Researcher: The target is the fimbrial protein MyfA from Yersinia enterocolitica: EPTVINSKDISATKTVKEGGSFSVEFKATENEIVSGKLDADTPAFHLVMSDSGEHKGWNVRPTGASEGGQMVSADGTRVDLHTNELSWDNDHWWIDDGSERVEATFFLAAGDEVKAGEYQFTGRVEEYVE

The starting nanobody is: QVQLVESGGGLVQAGGSLRLSCAASGFTDDKYRMNWFRRAPGKEREFVAAIDGLGGNTFYTDSVQGRFTISRDHAKNTVSLQMNSLRPEDTAVYYCAAVVSVGPDLYYYWGQGTRVTVSA

The two are predicted to dock like this:
């Protein structure tokens, strides 16, 4: 059975007008994660960023306790997040990609030791033109 | 079709070095993370090292930190593992693996492995 490692939903409701549509969806993945040393890279969250309007790219900035790109449990345990689709630049993920839809799967790395708990990630999605 | 082919394994004395290589083909881009895993006789497969597709960050299991170096040549679609100061405990079949995102899921593609034997 999947165990959802829920996080705060960073989605926003946006009234779409002719011409462009901006939307963001961020969810915990449905797979179960069992405590211990991970034997494989393991999905944790999935992000979809969309806009049919013209843009250059996206930033995904961890905020609050998640600064540094980590999911964090109530007792303060931190686990690094990784992704294939975005580059890490010191304090945030980014991608120059003008496509209408950009996805990113955030995952826990094989070899990491993960304690049982309920983990959250908080962040801010920014769309940019320069 | 996706293919990963390891090479560079062999027999080496403790304290020696080997360089493993993994040639990747059939992928639509090079954004995927590359891993090395190993399986020692009678043991389960374990993570050794990884390198991200974007940004090139590297990660190592504790027992190899400082001795092994993973590197990636995007132009040649190859990943290498430089293994220095080898110990008998490093004896294993080494596998390279690519991790590809498909929607929210991760899929692994595996090579067939290359054997490394470290003699005392």
């Amino acid at each position: 059975e999947p165990t959802v490692i829920n996080s705060k939903d960073i989605s926003a409701t946006k009234t779409v007008k002719e011409g462009g549509s901006f939307s963001v969806e961020f969810k915990a993945t449905e797979n179960e994660i069992v405590s211990g040393k991970l034997d494989a890279d393991t999905p944790a969250f999935h992000l979809v960023m969309s806009d049919s309007g013209e843009h250059k790219g996206w930033n995904v900035r961890p905020t609050g306790a998640s600064e540094g790109g980590q999911m964090v449990s109530a007792d303060g345990t931190r686990v690094d997040l990784h992704t294939n689709e975005l580059s890490w630049d010191n304090d945030h993920w980014w991608i120059d990609d003008g496509s209408e839809r950009v996805e990113a799967t955030f995952f826990l790395a094989a070899g990491d030791e993960v304690k049982a708990g309920e983990y959250q990630f908080t962040g801010r999605v920014e769309e940019y033109v320069e | 079709q996706v293919q990963l082919v390891e090479s560079g394994g062999g027999l080496v004395q403790a304290g020696g070095s080997l360089r493993l290589s993994c040639a990747a083909s059939g992928f639509t881009d090079d954004k995927y993370r590359m891993n090395w895993f190993r399986r020692a006789p009678g043991k389960e497969r374990e993570f050794v090292a990884a390198i991200d597709g974007l940004g090139g960050n590297t990660f190592y299991t504790d027992s190899v930190q400082g001795r092994f170096t993973i590197s990636r040549d995007h132009a040649k679609n190859t990943v290498s593992l430089q293994m220095n100061s080898l110990r008998p405990e490093d004896t294993a079949v080494y596998y390279c693996a690519a991790v590809v995102s498909v929607g929210p899921d991760l899929y692994y593609y595996w090579g067939q492995g290359t054997r490394v034997t470290v003699s005392a």

Modeller: All structures and outcomes here are computed, with each verdict resting on a predicted interface's score rather than a measurement.

Researcher: With each chain numbered sequentially, what do the binder mutations p.Gly53Met, p.Val99Phe and p.Leu106Ile do?

Modeller: Predicted affinity falls sharply. In CDR3, Phe99 reaches the target's Pro43 and Phe107, while Ile106 keeps only Pro43 from leucine's patch of Asp41, Thr42, Pro43 and Phe107. The binder's Ser101 and Gly103 lose their hydrogen bonds, and Met53 in CDR2 makes no steady contact. The larger ring may displace CDR3, though no mutation is isolated.

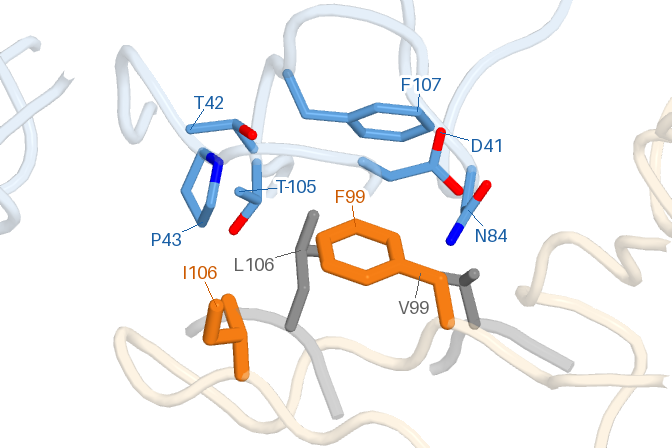
Close-up of p.Val99Phe and p.Leu106Ile, with old side chains gray, new ones orange and target residues, including Asp41, Pro43 and Phe107, blue. These views use one predicted model apiece and draw its polar contacts as dashes; only those that persist from model to model count as bonds in the text.

Researcher: What about p.Asp52Lys and p.Gly55Gln in CDR2?

Modeller: They are expected to hurt. Neither original residue has a steady partner, whereas Lys52 hydrogen-bonds to the target backbone at Thr83 and Leu86, and Gln55 engages the target's Ser87 and Trp88. However, the binder's Arg33 and Asn35 lose hydrogen bonds to target Asn84 and Asp41, respectively, which may outweigh the gains.

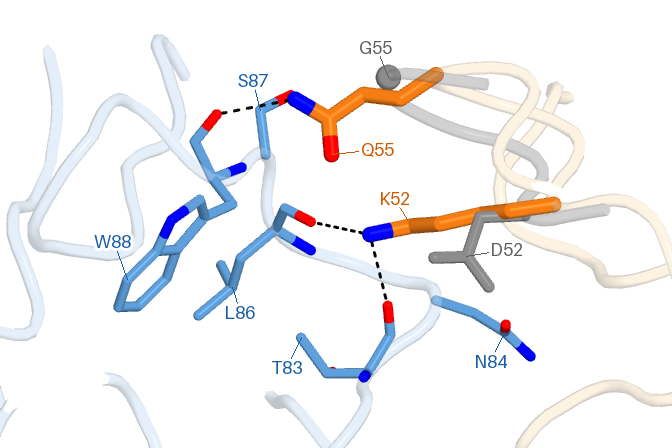
Mutations p.Asp52Lys and p.Gly55Gln with target Thr83, Leu86, Ser87 and Trp88.

Researcher: And p.Arg33Tyr with p.Pro104Gln?

Modeller: This candidate is far inferior by the score. Arg33 in CDR1 originally forms a salt bridge with target Asp41, and Pro104 in CDR3 rests against target His46. The mutant cannot be placed reliably, so its contacts are unknown. Losing a positive charge beside an acidic residue is one plausible cause.

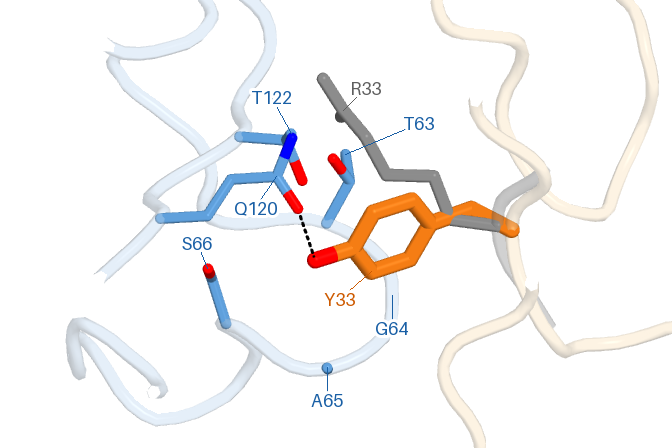
Mutation p.Arg33Tyr, with the old binder overlaid on the new pose, near target Thr63, Ser66 and Gln120.

Researcher: How does p.Asp29Asn with p.Asp52Lys fare?

Modeller: The modelled interface deteriorates. Position 29 in CDR1 has no steady contact in either form. Lys52 again reaches the target backbone at Thr83 and Leu86, but the binder's Arg33 and Ser101 lose hydrogen bonds to target Asn84. In this setting, accommodating lysine may disturb neighbouring bonds.

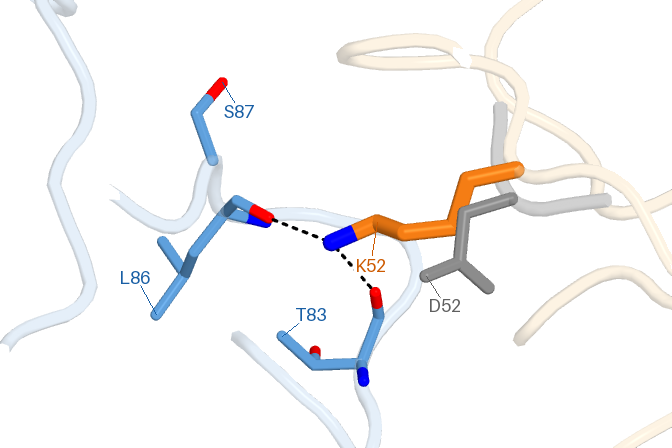
Mutation p.Asp52Lys with target Thr83, Leu86 and Ser87.

Researcher: What happens with p.Lys31Gln, p.Leu54Trp and p.Leu106Val?

Modeller: Predicted affinity falls a long way. Position 31 in CDR1 only grazes target Asn84 either way. Trp54 in CDR2 keeps leucine's contacts with target Leu86 and Ser87 and adds hydrogen bonds to the target backbone. The shorter Val106 gives up target Asp41 and Thr42, a possible cost that cannot be separated from the other changes.

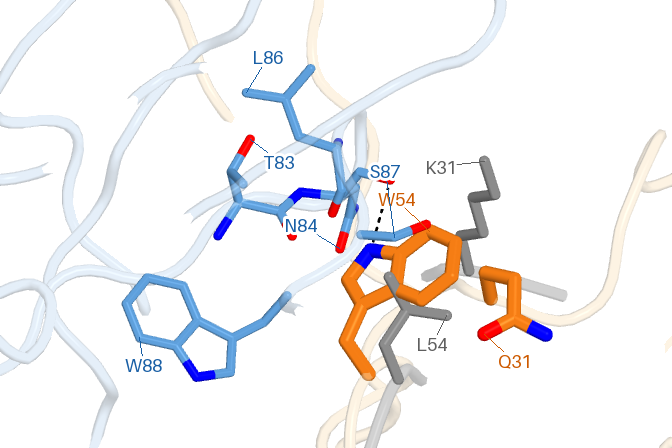
Mutations p.Leu54Trp and p.Lys31Gln, with the old binder overlaid on the new pose, beside target Asn84, Leu86 and Ser87.

Researcher: And p.Asp29Thr with p.Gly53Gln?

Modeller: The pair is inferior by the score. Position 29 still has no steady partner. Unlike glycine, Gln53 hydrogen-bonds to the target backbone at Asn84 and Leu86, but the binder's Leu54 leaves target Leu86, and framework Phe37 leaves target Ala110. New contacts again seem to come at the expense of existing ones.

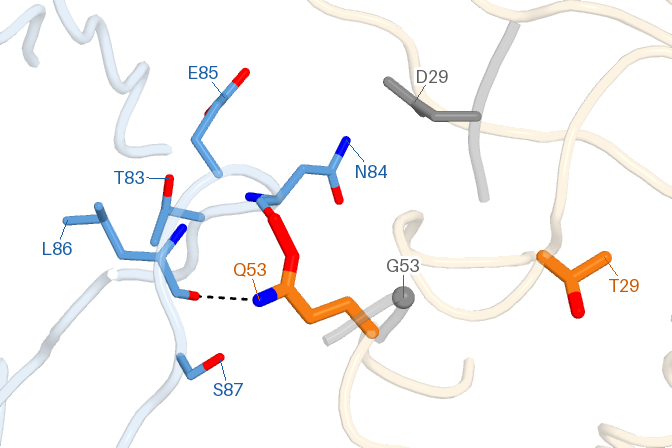
Mutations p.Gly53Gln and p.Asp29Thr with target Asn84, Glu85 and Leu86.

Researcher: What do p.Leu106Trp and p.Tyr108His do in CDR3?

Modeller: Predicted affinity is about unchanged, so the starting design remains the running best. Trp106 keeps target Pro43 and trades leucine's other partners for target Thr29 and Asn31. His108 only brushes target Ala40 and Asp41, losing tyrosine's hydrogen bonds to the latter. New contacts, including binder Ser101 with target Thr105, may compensate.

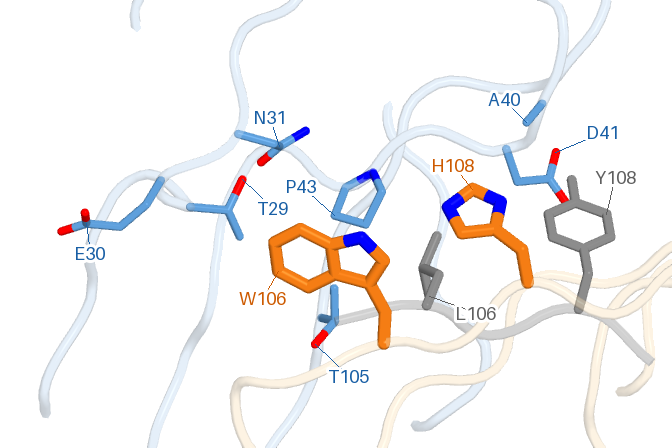
Mutations p.Leu106Trp and p.Tyr108His with target Thr29, Asn31, Asp41 and Pro43.

Researcher: How about p.Gly53Ile and p.Ser101Thr?

Modeller: The modelled interface improves, and this becomes the running best. Thr101 keeps serine's hydrogen bonds to target Asn84 and Glu85 while also nestling against Glu85, as its extra methyl group might allow. Ile53, like glycine, has no steady contact but could restrict the loop's flexibility. The binder's Lys31 and Arg33 gain packing against target Glu85 and His82, respectively. Either mutation could be responsible.

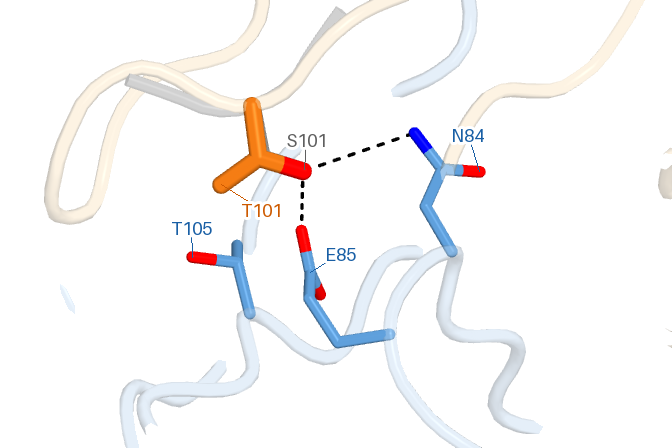
Mutation p.Ser101Thr with target Asn84, Glu85 and Thr105.

Researcher: On that design, what do p.Lys31Gln, p.Asn35Ala and p.Gly55His do?

Modeller: They are expected to hurt badly, and no dependable pose emerges. In the running best, Lys31 forms a salt bridge with target Asp97, Asn35 hydrogen-bonds to target Asp41, and Gly55 skims target Ser87. Glutamine lacks the charge and alanine the amide, so CDR1 may lose its hold on those acidic residues.

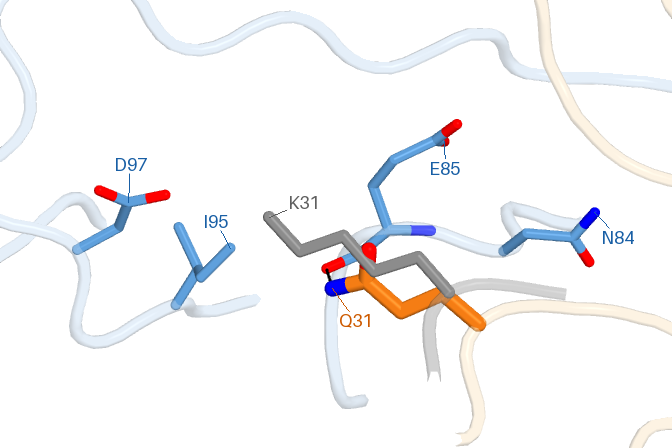
Mutation p.Lys31Gln with target Glu85, Ile95 and Asp97.

Researcher: And p.Asn35Lys, p.Phe59Asn and p.Leu106Tyr?

Modeller: Predicted affinity falls steeply. The mutations replace the amide bonded to target Asp41, the CDR2 ring lying against target His82, and the leucine covering the patch around target Pro43. The new placement is too uncertain to show which change matters most.

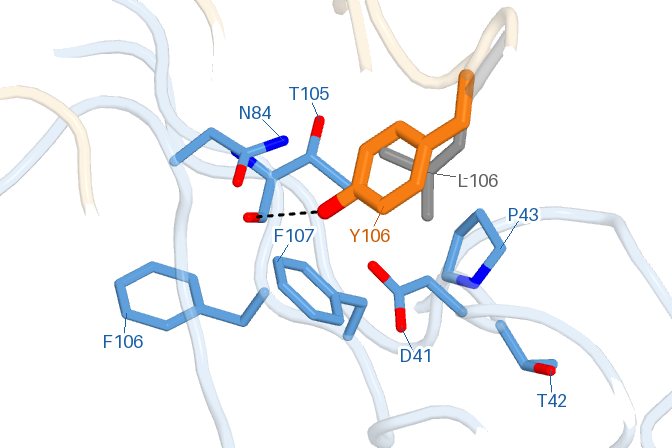
Mutation p.Leu106Tyr with target Asp41, Pro43 and Phe107.

Researcher: What about p.Lys31Thr with p.Arg33Tyr?

Modeller: That candidate is far inferior by the score, with no trustworthy pose. Beforehand, Lys31 meets target Glu85 and Asp97, while Arg33 meets target His82, Asn84 and Phe107. Both candidates containing Tyr33 fare very poorly, suggesting that the long, charged arginine suits this site, although neither changes it alone.

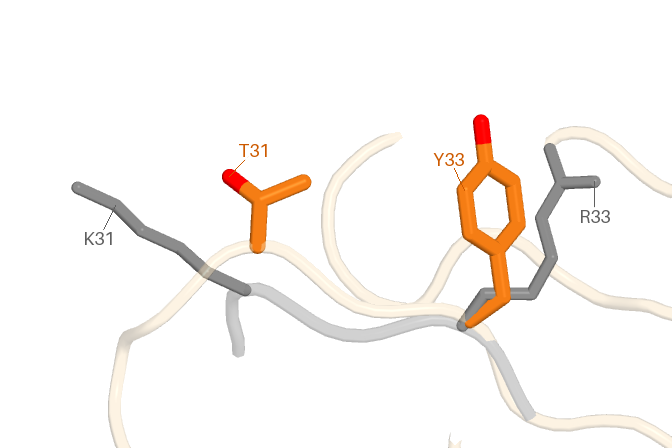
Mutations p.Arg33Tyr and p.Lys31Thr, with the old binder overlaid on the new pose and no target residue near enough to draw.

Researcher: How do p.Phe59Gln, p.Thr101Gln and p.Leu106Tyr fare?

Modeller: The modelled interface deteriorates greatly, and the new contacts cannot be assigned. The binder gives up the ring against target His82, the short hydroxyl side chain bonded to target Asn84 and Glu85, and the leucine beside target Pro43. A polar residue at 59 again accompanies Tyr106, so their effects remain entangled.

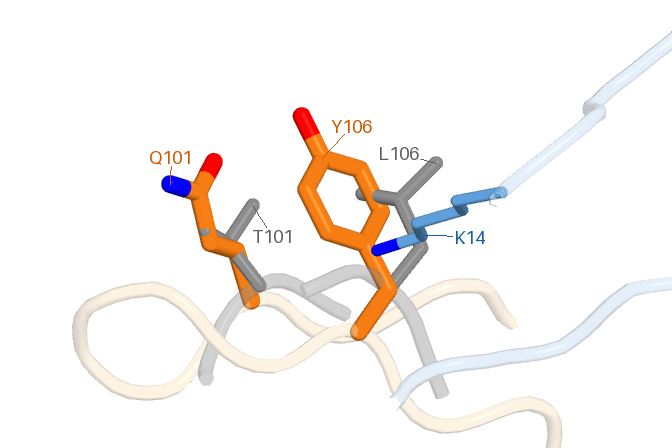
Mutations p.Leu106Tyr and p.Thr101Gln, with the old binder overlaid on the new pose, near target Lys14.

Researcher: And p.Thr101Ser with p.Leu106Ile?

Modeller: The score is about level, and the running best stays. Ser101 keeps the hydrogen bond to target Glu85 but not Asn84. Ile106 retains target Asp41, Thr42 and Pro43 but loses Phe107. These conservative changes seem tolerated together, which suggests that isoleucine alone does not explain the first candidate's decline.

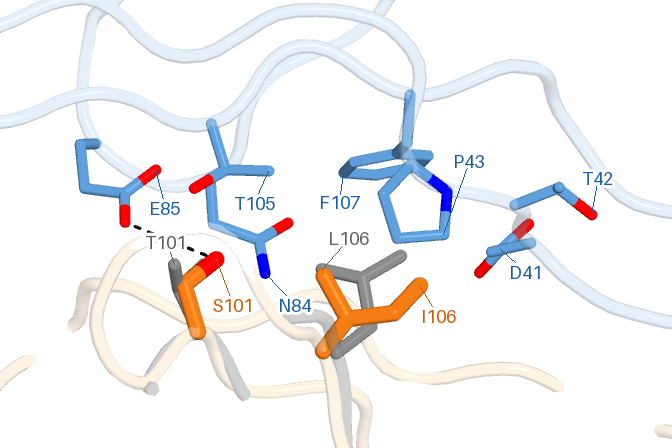
Mutations p.Leu106Ile and p.Thr101Ser with target Asp41, Pro43, Glu85 and Phe107.

Researcher: What follows from p.Tyr32Thr and p.Asp52Leu?

Modeller: Predicted affinity falls heavily, and the binder's placement becomes uncertain. Tyr32 in CDR1 only brushes target Asn84, and Asp52 is similarly marginal at target Thr83 and Asn84, so direct contacts do not explain the loss. Altered loop shape is one possibility.

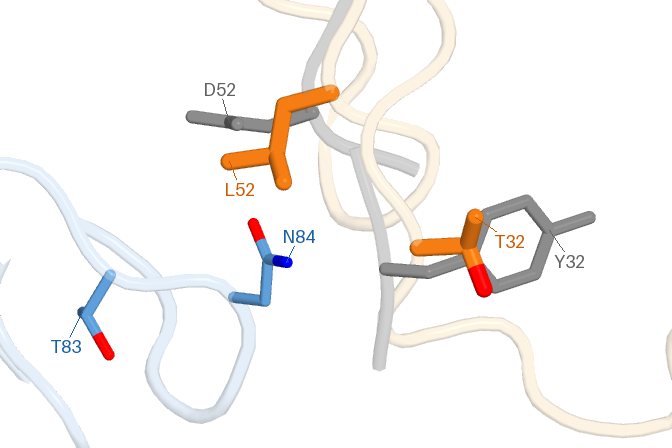
Mutations p.Asp52Leu and p.Tyr32Thr with target Thr83 and Asn84.

Researcher: What about p.Asp29Asn, p.Asp52Lys and p.Gly55Gln?

Modeller: Predicted affinity rises, and all three enter the running best. In place of glancing contacts, Lys52 hydrogen-bonds to the target backbone at Thr83 and Leu86, while Gln55 lies against target Ser87 and Trp88 and bonds to the latter's backbone. Long polar side chains are well suited to reaching exposed backbone. Asn29 has no steady partner, and binder Arg33 loses target His82.

Lys52 paired with either mutation is unfavorable in the starting design, despite making the same bonds. The benefit may therefore need the full trio, or the background containing Ile53 and Thr101.

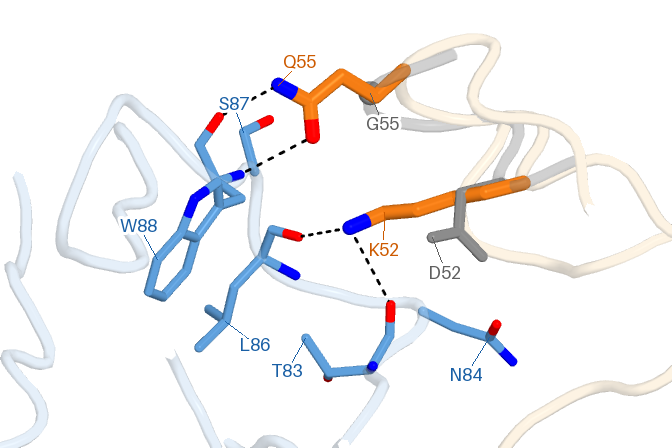
Mutations p.Asp52Lys and p.Gly55Gln with target Thr83, Leu86, Ser87 and Trp88.

Researcher: From there, what do p.Met34Ile, p.Ile53Gln and p.Thr101Ser do?

Modeller: They are expected to help, and this candidate becomes the running best. Positions 34 in CDR1 and 53 have no steady contact before or after, and Ser101 retains only the hydrogen bond to target Glu85. Binder Lys31 gains a salt bridge with target Asp97, while Arg33 trades its bridge with target Asp41 for hydrogen bonding and packing at target Asn84. The mutated residues' own contacts do not explain the gain, which may come through loop positioning.

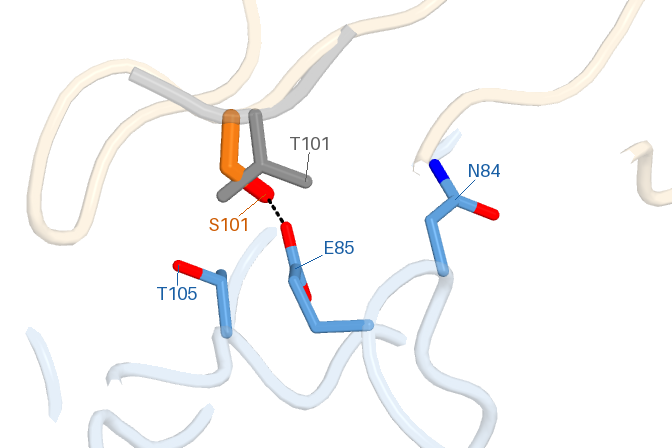
Mutation p.Thr101Ser with target Asn84, Glu85 and Thr105.

Researcher: And p.Gln55Arg, p.Pro104Ala and p.Leu106Ile?

Modeller: The modelled interface deteriorates severely. Arg55 contacts target Ser87 and Trp94 but loses glutamine's hold on Trp88. Ala104 still meets target His46, without proline's rigid ring, and Ile106 loses target Thr42 and Thr105. Since an earlier candidate tolerates Ile106, the other mutations are more suspect, though neither is isolated.

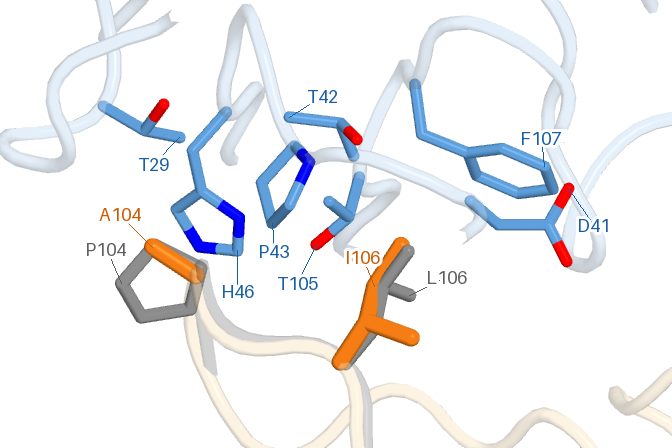
Mutations p.Leu106Ile and p.Pro104Ala with target Asp41, Pro43, His46 and Phe107.

Researcher: Which design is best overall?

Modeller: The one carrying p.Asp29Asn, p.Met34Ile, p.Asp52Lys, p.Gly53Gln and p.Gly55Gln, with position 101 back to serine. It is far superior to the start by the score, and its interface is predicted with confidence. Its sequence is: QVQLVESGGGLVQAGGSLRLSCAASGFTNDKYRINWFRRAPGKEREFVAAIKQLQGNTFYTDSVQGRFTISRDHAKNTVSLQMNSLRPEDTAVYYCAAVVSVGPDLYYYWGQGTRVTVSA

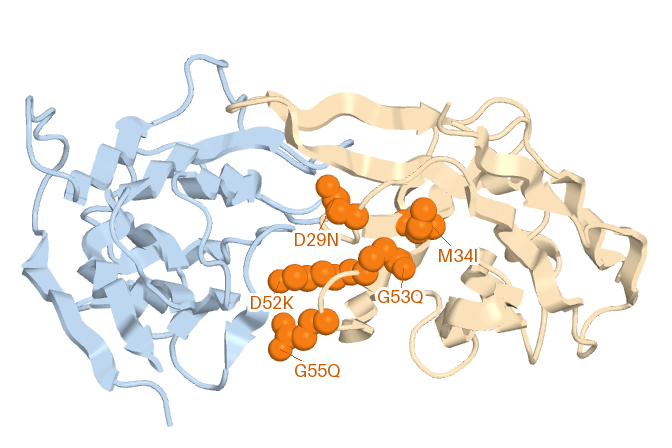
The whole final complex, with the target pale blue, the binder pale orange and side chains that differ from the start as orange spheres.

Researcher: What does this target want from a binder?

Modeller: The predictions favor hydrogen-bonding partners along the target's stretch from Thr83 to Trp88: long polar side chains at binder Arg33, Lys52 and Gln55, and a small hydroxyl residue, serine or threonine, at 101. Binder Lys31 offers a positive charge to target Asp97, while Asn35 and Tyr108 hydrogen-bond to target Asp41.

Around these, they favor nonpolar packing: binder Leu106 against target Pro43 and Phe107, Pro104 against target His46, Leu54 against target Leu86, Phe59 against target His82, and framework Phe37 and Phe47 against target Ala110. Positions 106 and 108 allow some variation.

They disfavor combinations that remove the positive charges of CDR1, replace Asn35, pair a polar residue at 59 with Tyr106, or include Phe99, Leu52 or a replacement for Pro104. These warnings all rest on grouped mutations. Added contacts alone do not ensure a predicted gain, and the same side chain can fare differently as its neighbours change.